Antibody replacements against an excisionase

The target is the excisionase from Enterobacterales, possibly a single domain of it: MDDILLTSDLTSRYKISRKTLWSWQSTETMPRGFAKPFPAPDFPGNPNRWKSESVKEWEGVKQPIN

The starting antibody Fv, numbered sequentially along its heavy (H:) and light (L:) chains, is: VH: EVKLEESGGGLVQPGGSMKLSCATSGFTSSIVLMDWVRQSPEKGLEWVAEIQDKIRGYATYYAESVKGRFTISRDDSKRRVYLQMNTLRAEDTGIYYCTGYTPLDGEYEYWGQGTLVTVSA VL: DVVMTQTPLSLPVSLGNQASISCRSSQSLVDSYGNNMLHWYLQKPGQSPKLLIYKASNRASGVPDRFSGSGSGTDFTLKISRVEAEDLGVYFCSQDLGDWLTFGSGTKLEIK

Predicted starting complex, target first:
Amino acid sequence: MDDILLTSDLTSRYKISRKTLWSWQSTETMPRGFAKPFPAPDFPGNPNRWKSESVKEWEGVKQPIN
Amino acid sequence: EVKLEESGGGLVQPGGSMKLSCATSGFTSSIVLMDWVRQSPEKGLEWVAEIQDKIRGYATYYAESVKGRFTISRDDSKRRVYLQMNTLRAEDTGIYYCTGYTPLDGEYEYWGQGTLVTVSA
Amino acid sequence: DVVMTQTPLSLPVSLGNQASISCRSSQSLVDSYGNNMLHWYLQKPGQSPKLLIYKASNRASGVPDRFSGSGSGTDFTLKISRVEAEDLGVYFCSQDLGDWLTFGSGTKLEIK
């Protein structure tokens, strides 16, 4: 199992606000250019935790729509 | 129409506790970021705490000045957000606002009218 | 820690005239997508703050077009092209890039 990422790791990784990261996680609120929403936490809780693999998979398929 | 109504403020002695409540109505879903923000003459507007929705695990975040003393929580079935405040200090005095954010067709941010908390001997 | 500095602290203005309020941050507020994470609020006497401008230049719902925001990076300006009586109150800027939300100290707009 690869590294675990927290919300602060992700806001730092993308240089975005928590509100922006939150908005990415739902089809209702994500930017129009996203092919799919940012993944929900692999381990929801306090704190929320993501597998690095899940984040990298999303990064690999995020594409603007032509 | 979205409405936020805070309650539970009042006079409390230093070291005491108080629980604020925010009644929410008019939101079409529970996909809403909820925060507490306070205002005092000495420090102006200060962010206090945030709680996220159920899908994001009800994650919570706190300003450093309140971490360990305050707890934000929410009960979606009752449409309420709470702020439990323990070990209160004089510098916690202010008007406490409940806020909600839900960006549909642009960004919408809602504020309640506030509830006054006075921490005084 | 991002420090938000507003000027002026008090701005007397005649009705119908233009008003201009400055907000400067100690760090760039530009996120990776080019958004300036700087917001403006108006608090009218006896009321809670209300969102006026978000992401530097976007008017919130119901905000008249005489309000405009501009600027990028660390320097931002709110302009009111023709001040009306209902525009009086305290204006705050805020930033929420990263994990922290911070506010400026406010600018009181008042009749000259």

Every structure here, and every gain, loss or lack of change, is estimated by computation rather than measured.

1. The replacement L:Asp99→Trp, in CDR-L3, is predicted to be helpful. The aspartate rests against the target's Ser8 and hydrogen-bonds to its Thr11 (target residues carry no prefix). Tryptophan gives up that bond but lies across Thr7, Ser8 and Arg18, keeping the backbone hydrogen bond to Arg18, while H:Tyr61 stops leaning on Thr7. A broad ring probably covers this patch better than a short carboxylate. The mutant becomes the incumbent, the design that subsequent mutants are built on and compared with.

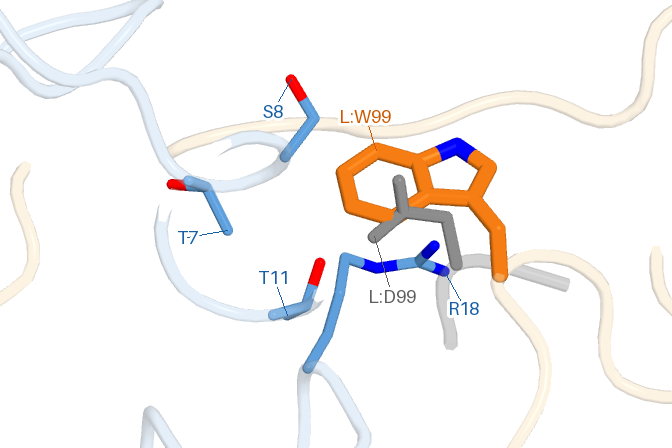
L:Asp99→Trp beside Thr7, Ser8, Thr11 and Arg18, with the old side chain gray, the new one orange and target residues blue. These views use one predicted model apiece and draw its polar contacts as dashes; the text goes by what most predictions agree on, which may be fewer bonds.

2. Made together, L:Asp31→Lys in CDR-L1 and L:Leu97→His in CDR-L3 are predicted to be very harmful. Leucine sits against Ile16, whereas histidine finds no lasting partner. L:Asp31 only grazes Lys15 and Ile16, and its successor brings a positive charge near Lys15. L:Ser32 also loses its hydrogen bond to the Tyr14 backbone. Lost hydrophobic contact and charge repulsion are both plausible causes, and this mutant cannot separate them. Neither replacement is kept.

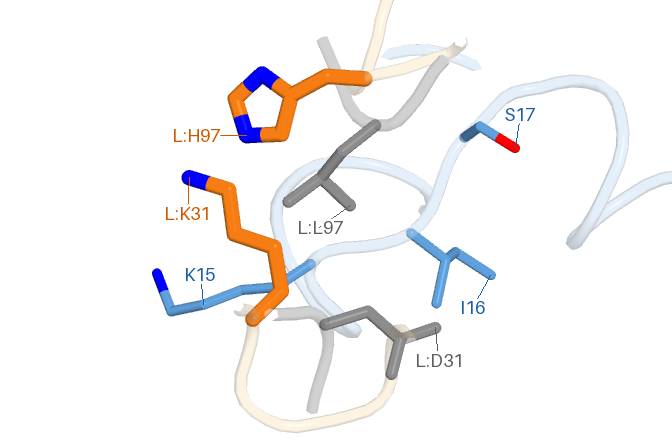
L:Asp31→Lys and L:Leu97→His near Lys15, Ile16 and Ser17.

3. For L:Asp96→Gly, in CDR-L3, the prediction is strongly harmful. The aspartate forms a salt bridge with Lys19, and its backbone hydrogen-bonds to Ser17. Glycine keeps only a faint contact with Ser17. The replacement removes a countercharge and may also loosen the loop, since glycine permits many backbone conformations. The aspartate stays.

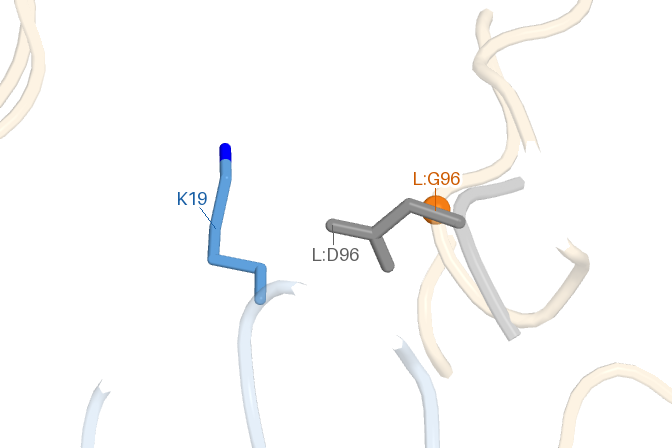
L:Asp96→Gly with the target's Lys19.

4. L:Ser32→Ile, in CDR-L1, is predicted to be harmful. Serine hydrogen-bonds to the Tyr14 backbone and makes a backbone-to-backbone bond with Lys15. Isoleucine preserves the Lys15 bond and adds nonpolar contact with Ile16 and Ile65, but loses the bond to Tyr14. The added surface apparently does not repay a well-placed hydroxyl, and the incumbent stands.

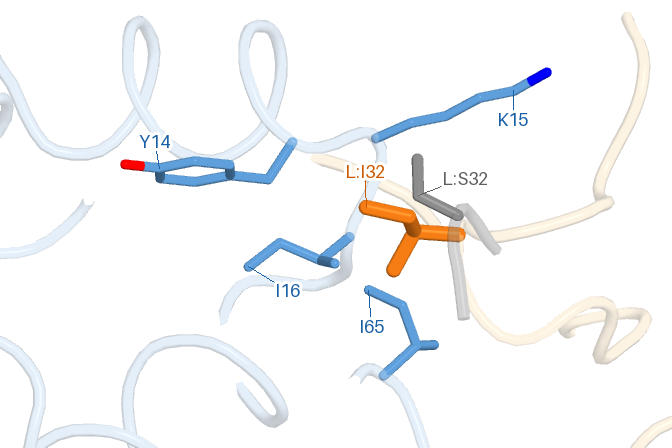
L:Ser32→Ile among Tyr14, Lys15, Ile16 and Ile65.

5. Combining H:Arg56→Ser in CDR-H2 with H:Tyr101→Gly in CDR-H3 is predicted to be severely harmful. The long arginine lies along Trp22 and Gln25 and hydrogen-bonds to Thr29 and the Trp22 backbone. Serine retains only the bond from its own backbone to Asn48. The tyrosine covers Lys19 and Trp22, while glycine scarcely reaches Trp22. The L:Asp96 salt bridge to Lys19 disappears too. Uncovering Trp22 probably matters, though the share of each replacement is unknown. Both are dropped.

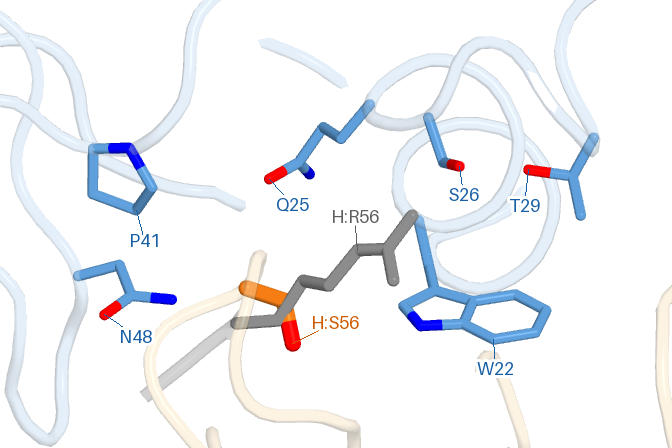
H:Arg56→Ser with Trp22, Gln25, Thr29 and Asn48 among the target residues shown.

6. The pair H:Ile31→Gly, in CDR-H1, and H:Glu50→Tyr, in CDR-H2, is predicted to be very harmful. Glycine leaves little of the isoleucine's contact with Trp22. Tyrosine lies against Arg18 but cannot reproduce the glutamate's salt bridge. H:Asp35 pairs with Arg18 instead, and H:Tyr61 loses contact with that arginine. Either replacement could be responsible on this evidence, and the incumbent is unchanged.

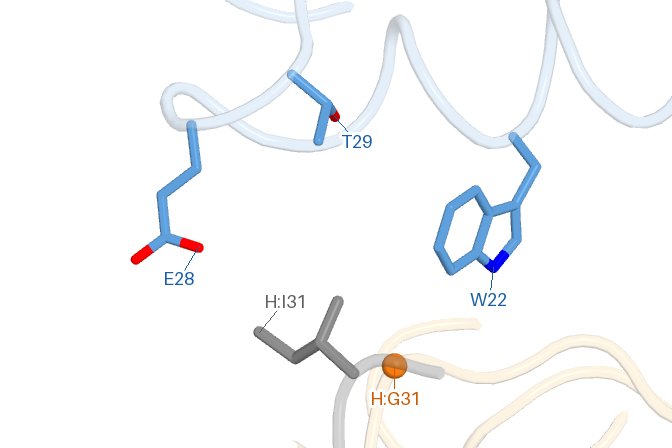
H:Ile31→Gly near Trp22, Glu28 and Thr29.

7. With L:Ser32→Pro, the predicted effect is harmful. Proline touches Lys15 but makes neither the Tyr14 nor the Lys15 hydrogen bond, which fits its lack of both a hydroxyl and a backbone NH. Isoleucine and proline share the loss of the Tyr14 bond, so that bond is a likely reason to prefer serine, which is retained.

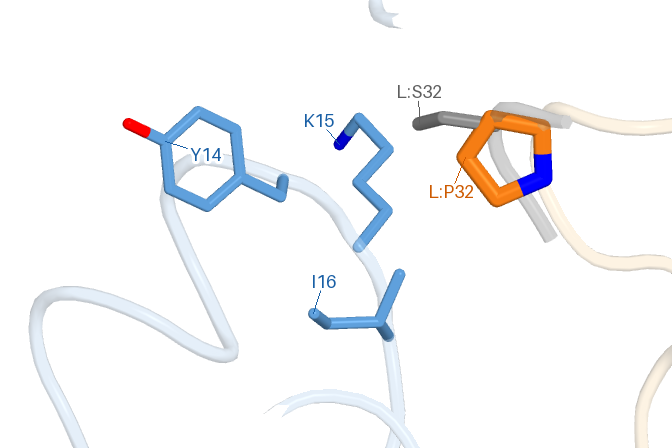
L:Ser32→Pro beside Tyr14, Lys15 and Ile16.

8. On its own, H:Glu50→Tyr is predicted to be highly harmful. Again a ring contact takes the place of the salt bridge to Arg18, and again H:Asp35 steps in without rescuing the design. Both H:Tyr61 and L:Trp99 lose their hold on Arg18, suggesting that the bulky, neutral ring disturbs the whole group around it. This replacement could by itself account for mutant 6, leaving the effect of H:Gly31 unresolved. The glutamate stays.

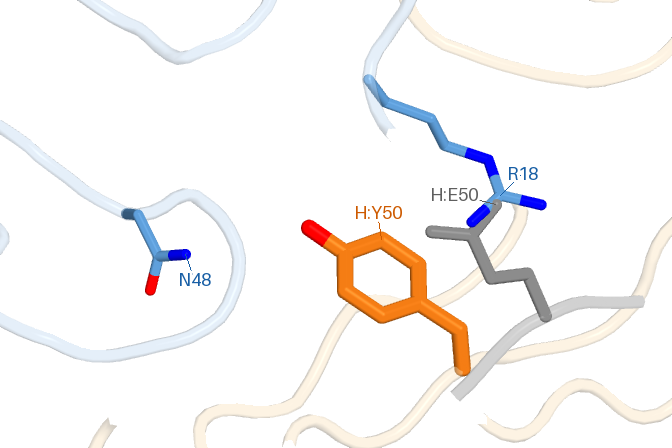
H:Glu50→Tyr with Arg18 and Asn48.

9. H:Asp53→Val, in CDR-H2, is predicted to be very harmful. The aspartate hydrogen-bonds to Trp22, whose indole NH is a natural donor for a carboxylate. Valine's side chain cannot accept such a bond. The modelled complex is too uncertain for new contacts to be read, so that explanation rests on the old contact alone. The mutant is set aside.

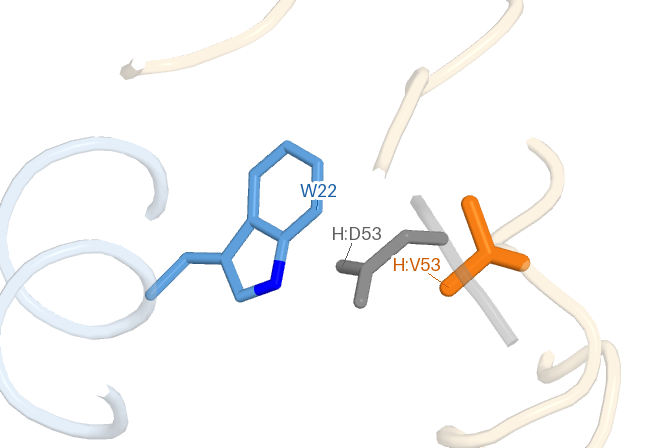
H:Asp53→Val next to Trp22.

10. The prediction for H:Arg56→Gln is harmful. Glutamine still touches Trp22, keeps the backbone bond to Asn48 and hydrogen-bonds to Gln25. However, like serine in mutant 5, it loses the hydrogen bonds to Thr29 and the Trp22 backbone. Arginine's length and branched, donor-rich tip seem to span this site better, and it remains in the incumbent.

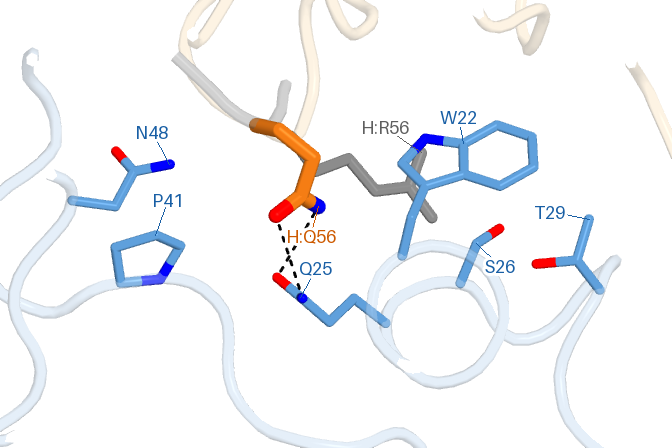
H:Arg56→Gln with Trp22, Gln25, Thr29 and Asn48 among the surrounding target residues.

11. The replacement H:Glu50→His is predicted to be severely harmful. No reliable binding arrangement emerges, so the histidine's contacts are unknown. Like tyrosine, it puts a ring without negative charge where glutamate pairs with Arg18. Together the two replacements suggest that this position needs an acid, and the glutamate is kept.

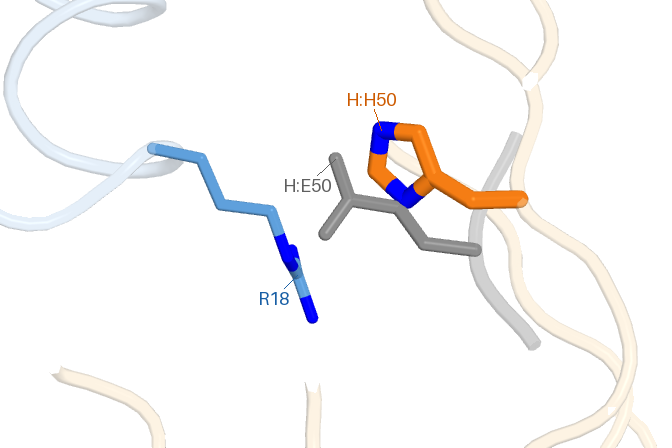
H:Glu50→His facing Arg18.

12. L:Trp100→Asp, in CDR-L3, is predicted to be helpful. Neither side chain makes sustained contact with the target, so direct contacts do not explain the gain. Nearby, L:Ser32 adds a hydrogen bond to the Lys15 backbone and L:Leu97 comes against Ser17. The loop may settle differently, or the extra negative charge may suit this basic stretch of the target. This mutant is the new incumbent.

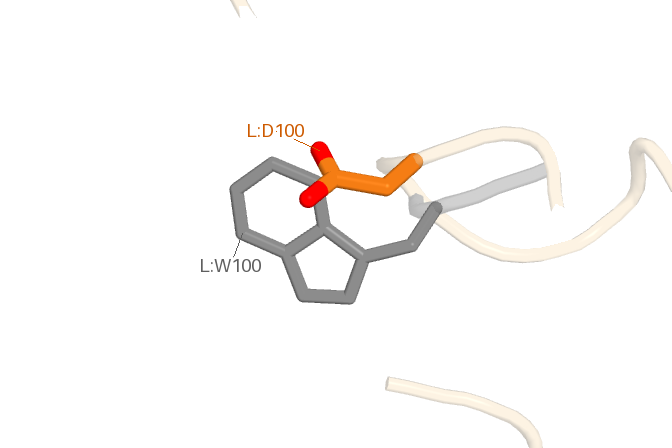
L:Trp100→Asp, with no target residue close enough to be drawn.

13. H:Ile31→Lys is predicted to be harmless, leaving the design about level with the incumbent. Isoleucine touches Trp22 and Glu28. Lysine lets go of Trp22 but forms a salt bridge with Glu28, while H:Arg56 loses a hydrogen bond to Ser26. The gains and losses appear to cancel, so a new salt bridge need not mean an improvement. The replacement is not adopted.

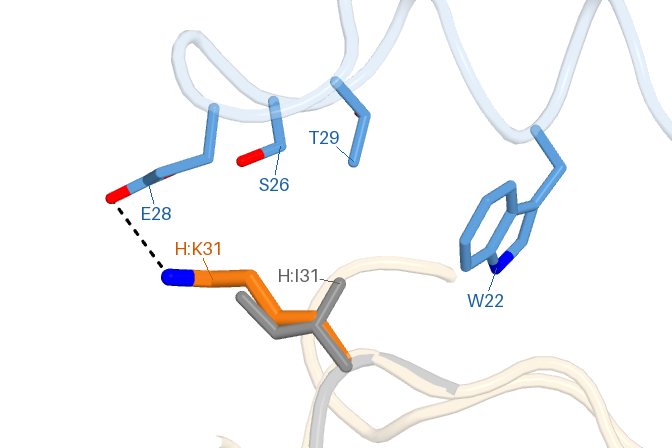
H:Ile31→Lys near Trp22, Ser26, Glu28 and Thr29.

14. Enlarging the ring with H:Tyr101→Trp is predicted to be very harmful. Both residues lie against Lys19 and Trp22, and H:Glu109 even gains a salt bridge to Lys19. Elsewhere, H:Ile31, L:Ser32 and L:Tyr33 lose close contact with Glu28, Lys15 and Ile16, respectively. The larger ring may shift the target, but the contacts do not clearly explain so large a loss. Tyrosine stays.

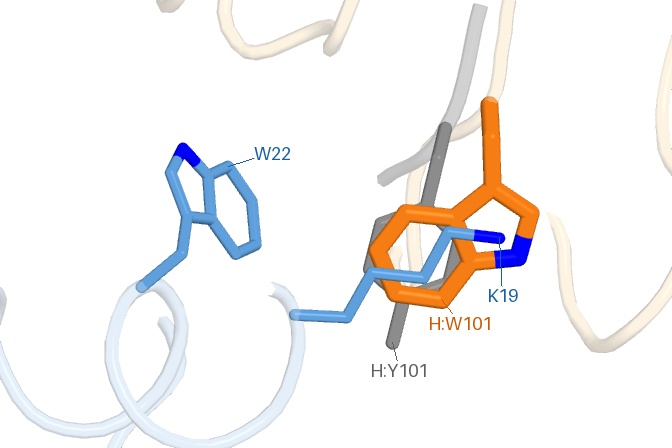
H:Tyr101→Trp against Lys19 and Trp22.

15. H:Ile31→Lys together with H:Pro103→Asn, in CDR-H3, is predicted to be helpful. Asparagine exchanges the proline's contacts with Trp22 and Thr29 for a hydrogen bond to Ser23. This time the lysine only brushes Trp22, Ser26 and Glu28, with no salt bridge. H:Asp35 gains a salt bridge to Lys19, and H:Arg56 reaches Pro41 while giving up its bonds to Ser26 and the Trp22 backbone. Since the lysine alone changes little, the gain probably comes from the asparagine or from the pairing, although the asparagine is never tested alone. Both replacements are kept.

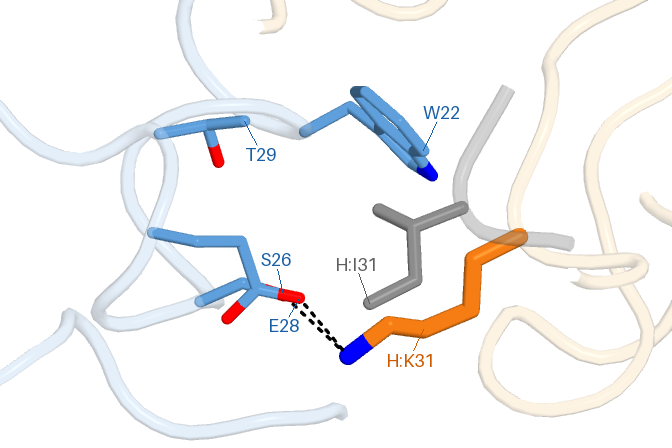
H:Ile31→Lys with Trp22, Ser26, Glu28 and Thr29.

Mutant 15 is the best design overall. It carries L:Asp99→Trp, L:Trp100→Asp, H:Ile31→Lys and H:Pro103→Asn, has a confidently modelled interface, and is predicted to be far better than the starting antibody.

Its sequence is: VH: EVKLEESGGGLVQPGGSMKLSCATSGFTSSKVLMDWVRQSPEKGLEWVAEIQDKIRGYATYYAESVKGRFTISRDDSKRRVYLQMNTLRAEDTGIYYCTGYTNLDGEYEYWGQGTLVTVSA VL: DVVMTQTPLSLPVSLGNQASISCRSSQSLVDSYGNNMLHWYLQKPGQSPKLLIYKASNRASGVPDRFSGSGSGTDFTLKISRVEAEDLGVYFCSQDLGWDLTFGSGTKLEIK

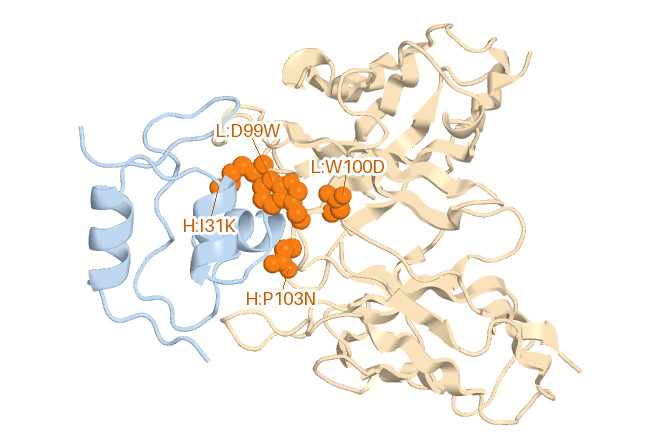
The whole final complex, with the target pale blue, the antibody pale orange and the side chains that differ from the start as orange spheres.

The predictions favor a binder that meets the target's Arg18 and Lys19 with acids. H:Glu50 pairs with both in the final model, and H:Asp35 with Lys19. L:Asp96 is also worth keeping, although its final contact is a backbone bond to Ser17. Aromatic rings suit the flanks of these basic side chains: L:Trp99 over Thr7, Ser8 and Arg18, H:Tyr61 beside Arg18, and H:Tyr101 over Lys19 and Trp22.

Around Trp22, the predictions favor nonpolar cover from H:Leu33, a hydrogen-bond acceptor at H:53 and a long arginine at H:56, with more tentative support for an asparagine at H:103 reaching Ser23. Along Tyr14 to Ile16, they favor serine at L:32 to bond with the target's backbone, and probably leucine at L:97 against Ile16. Aspartate is preferred to tryptophan at L:100 despite making no steady contact, while H:31 accepts either isoleucine or lysine.

The changes to avoid, by these predictions, are removing the acid at H:50, H:53 or L:96, shortening H:Arg56, replacing L:Ser32 with a nonpolar residue, and enlarging H:Tyr101 to tryptophan.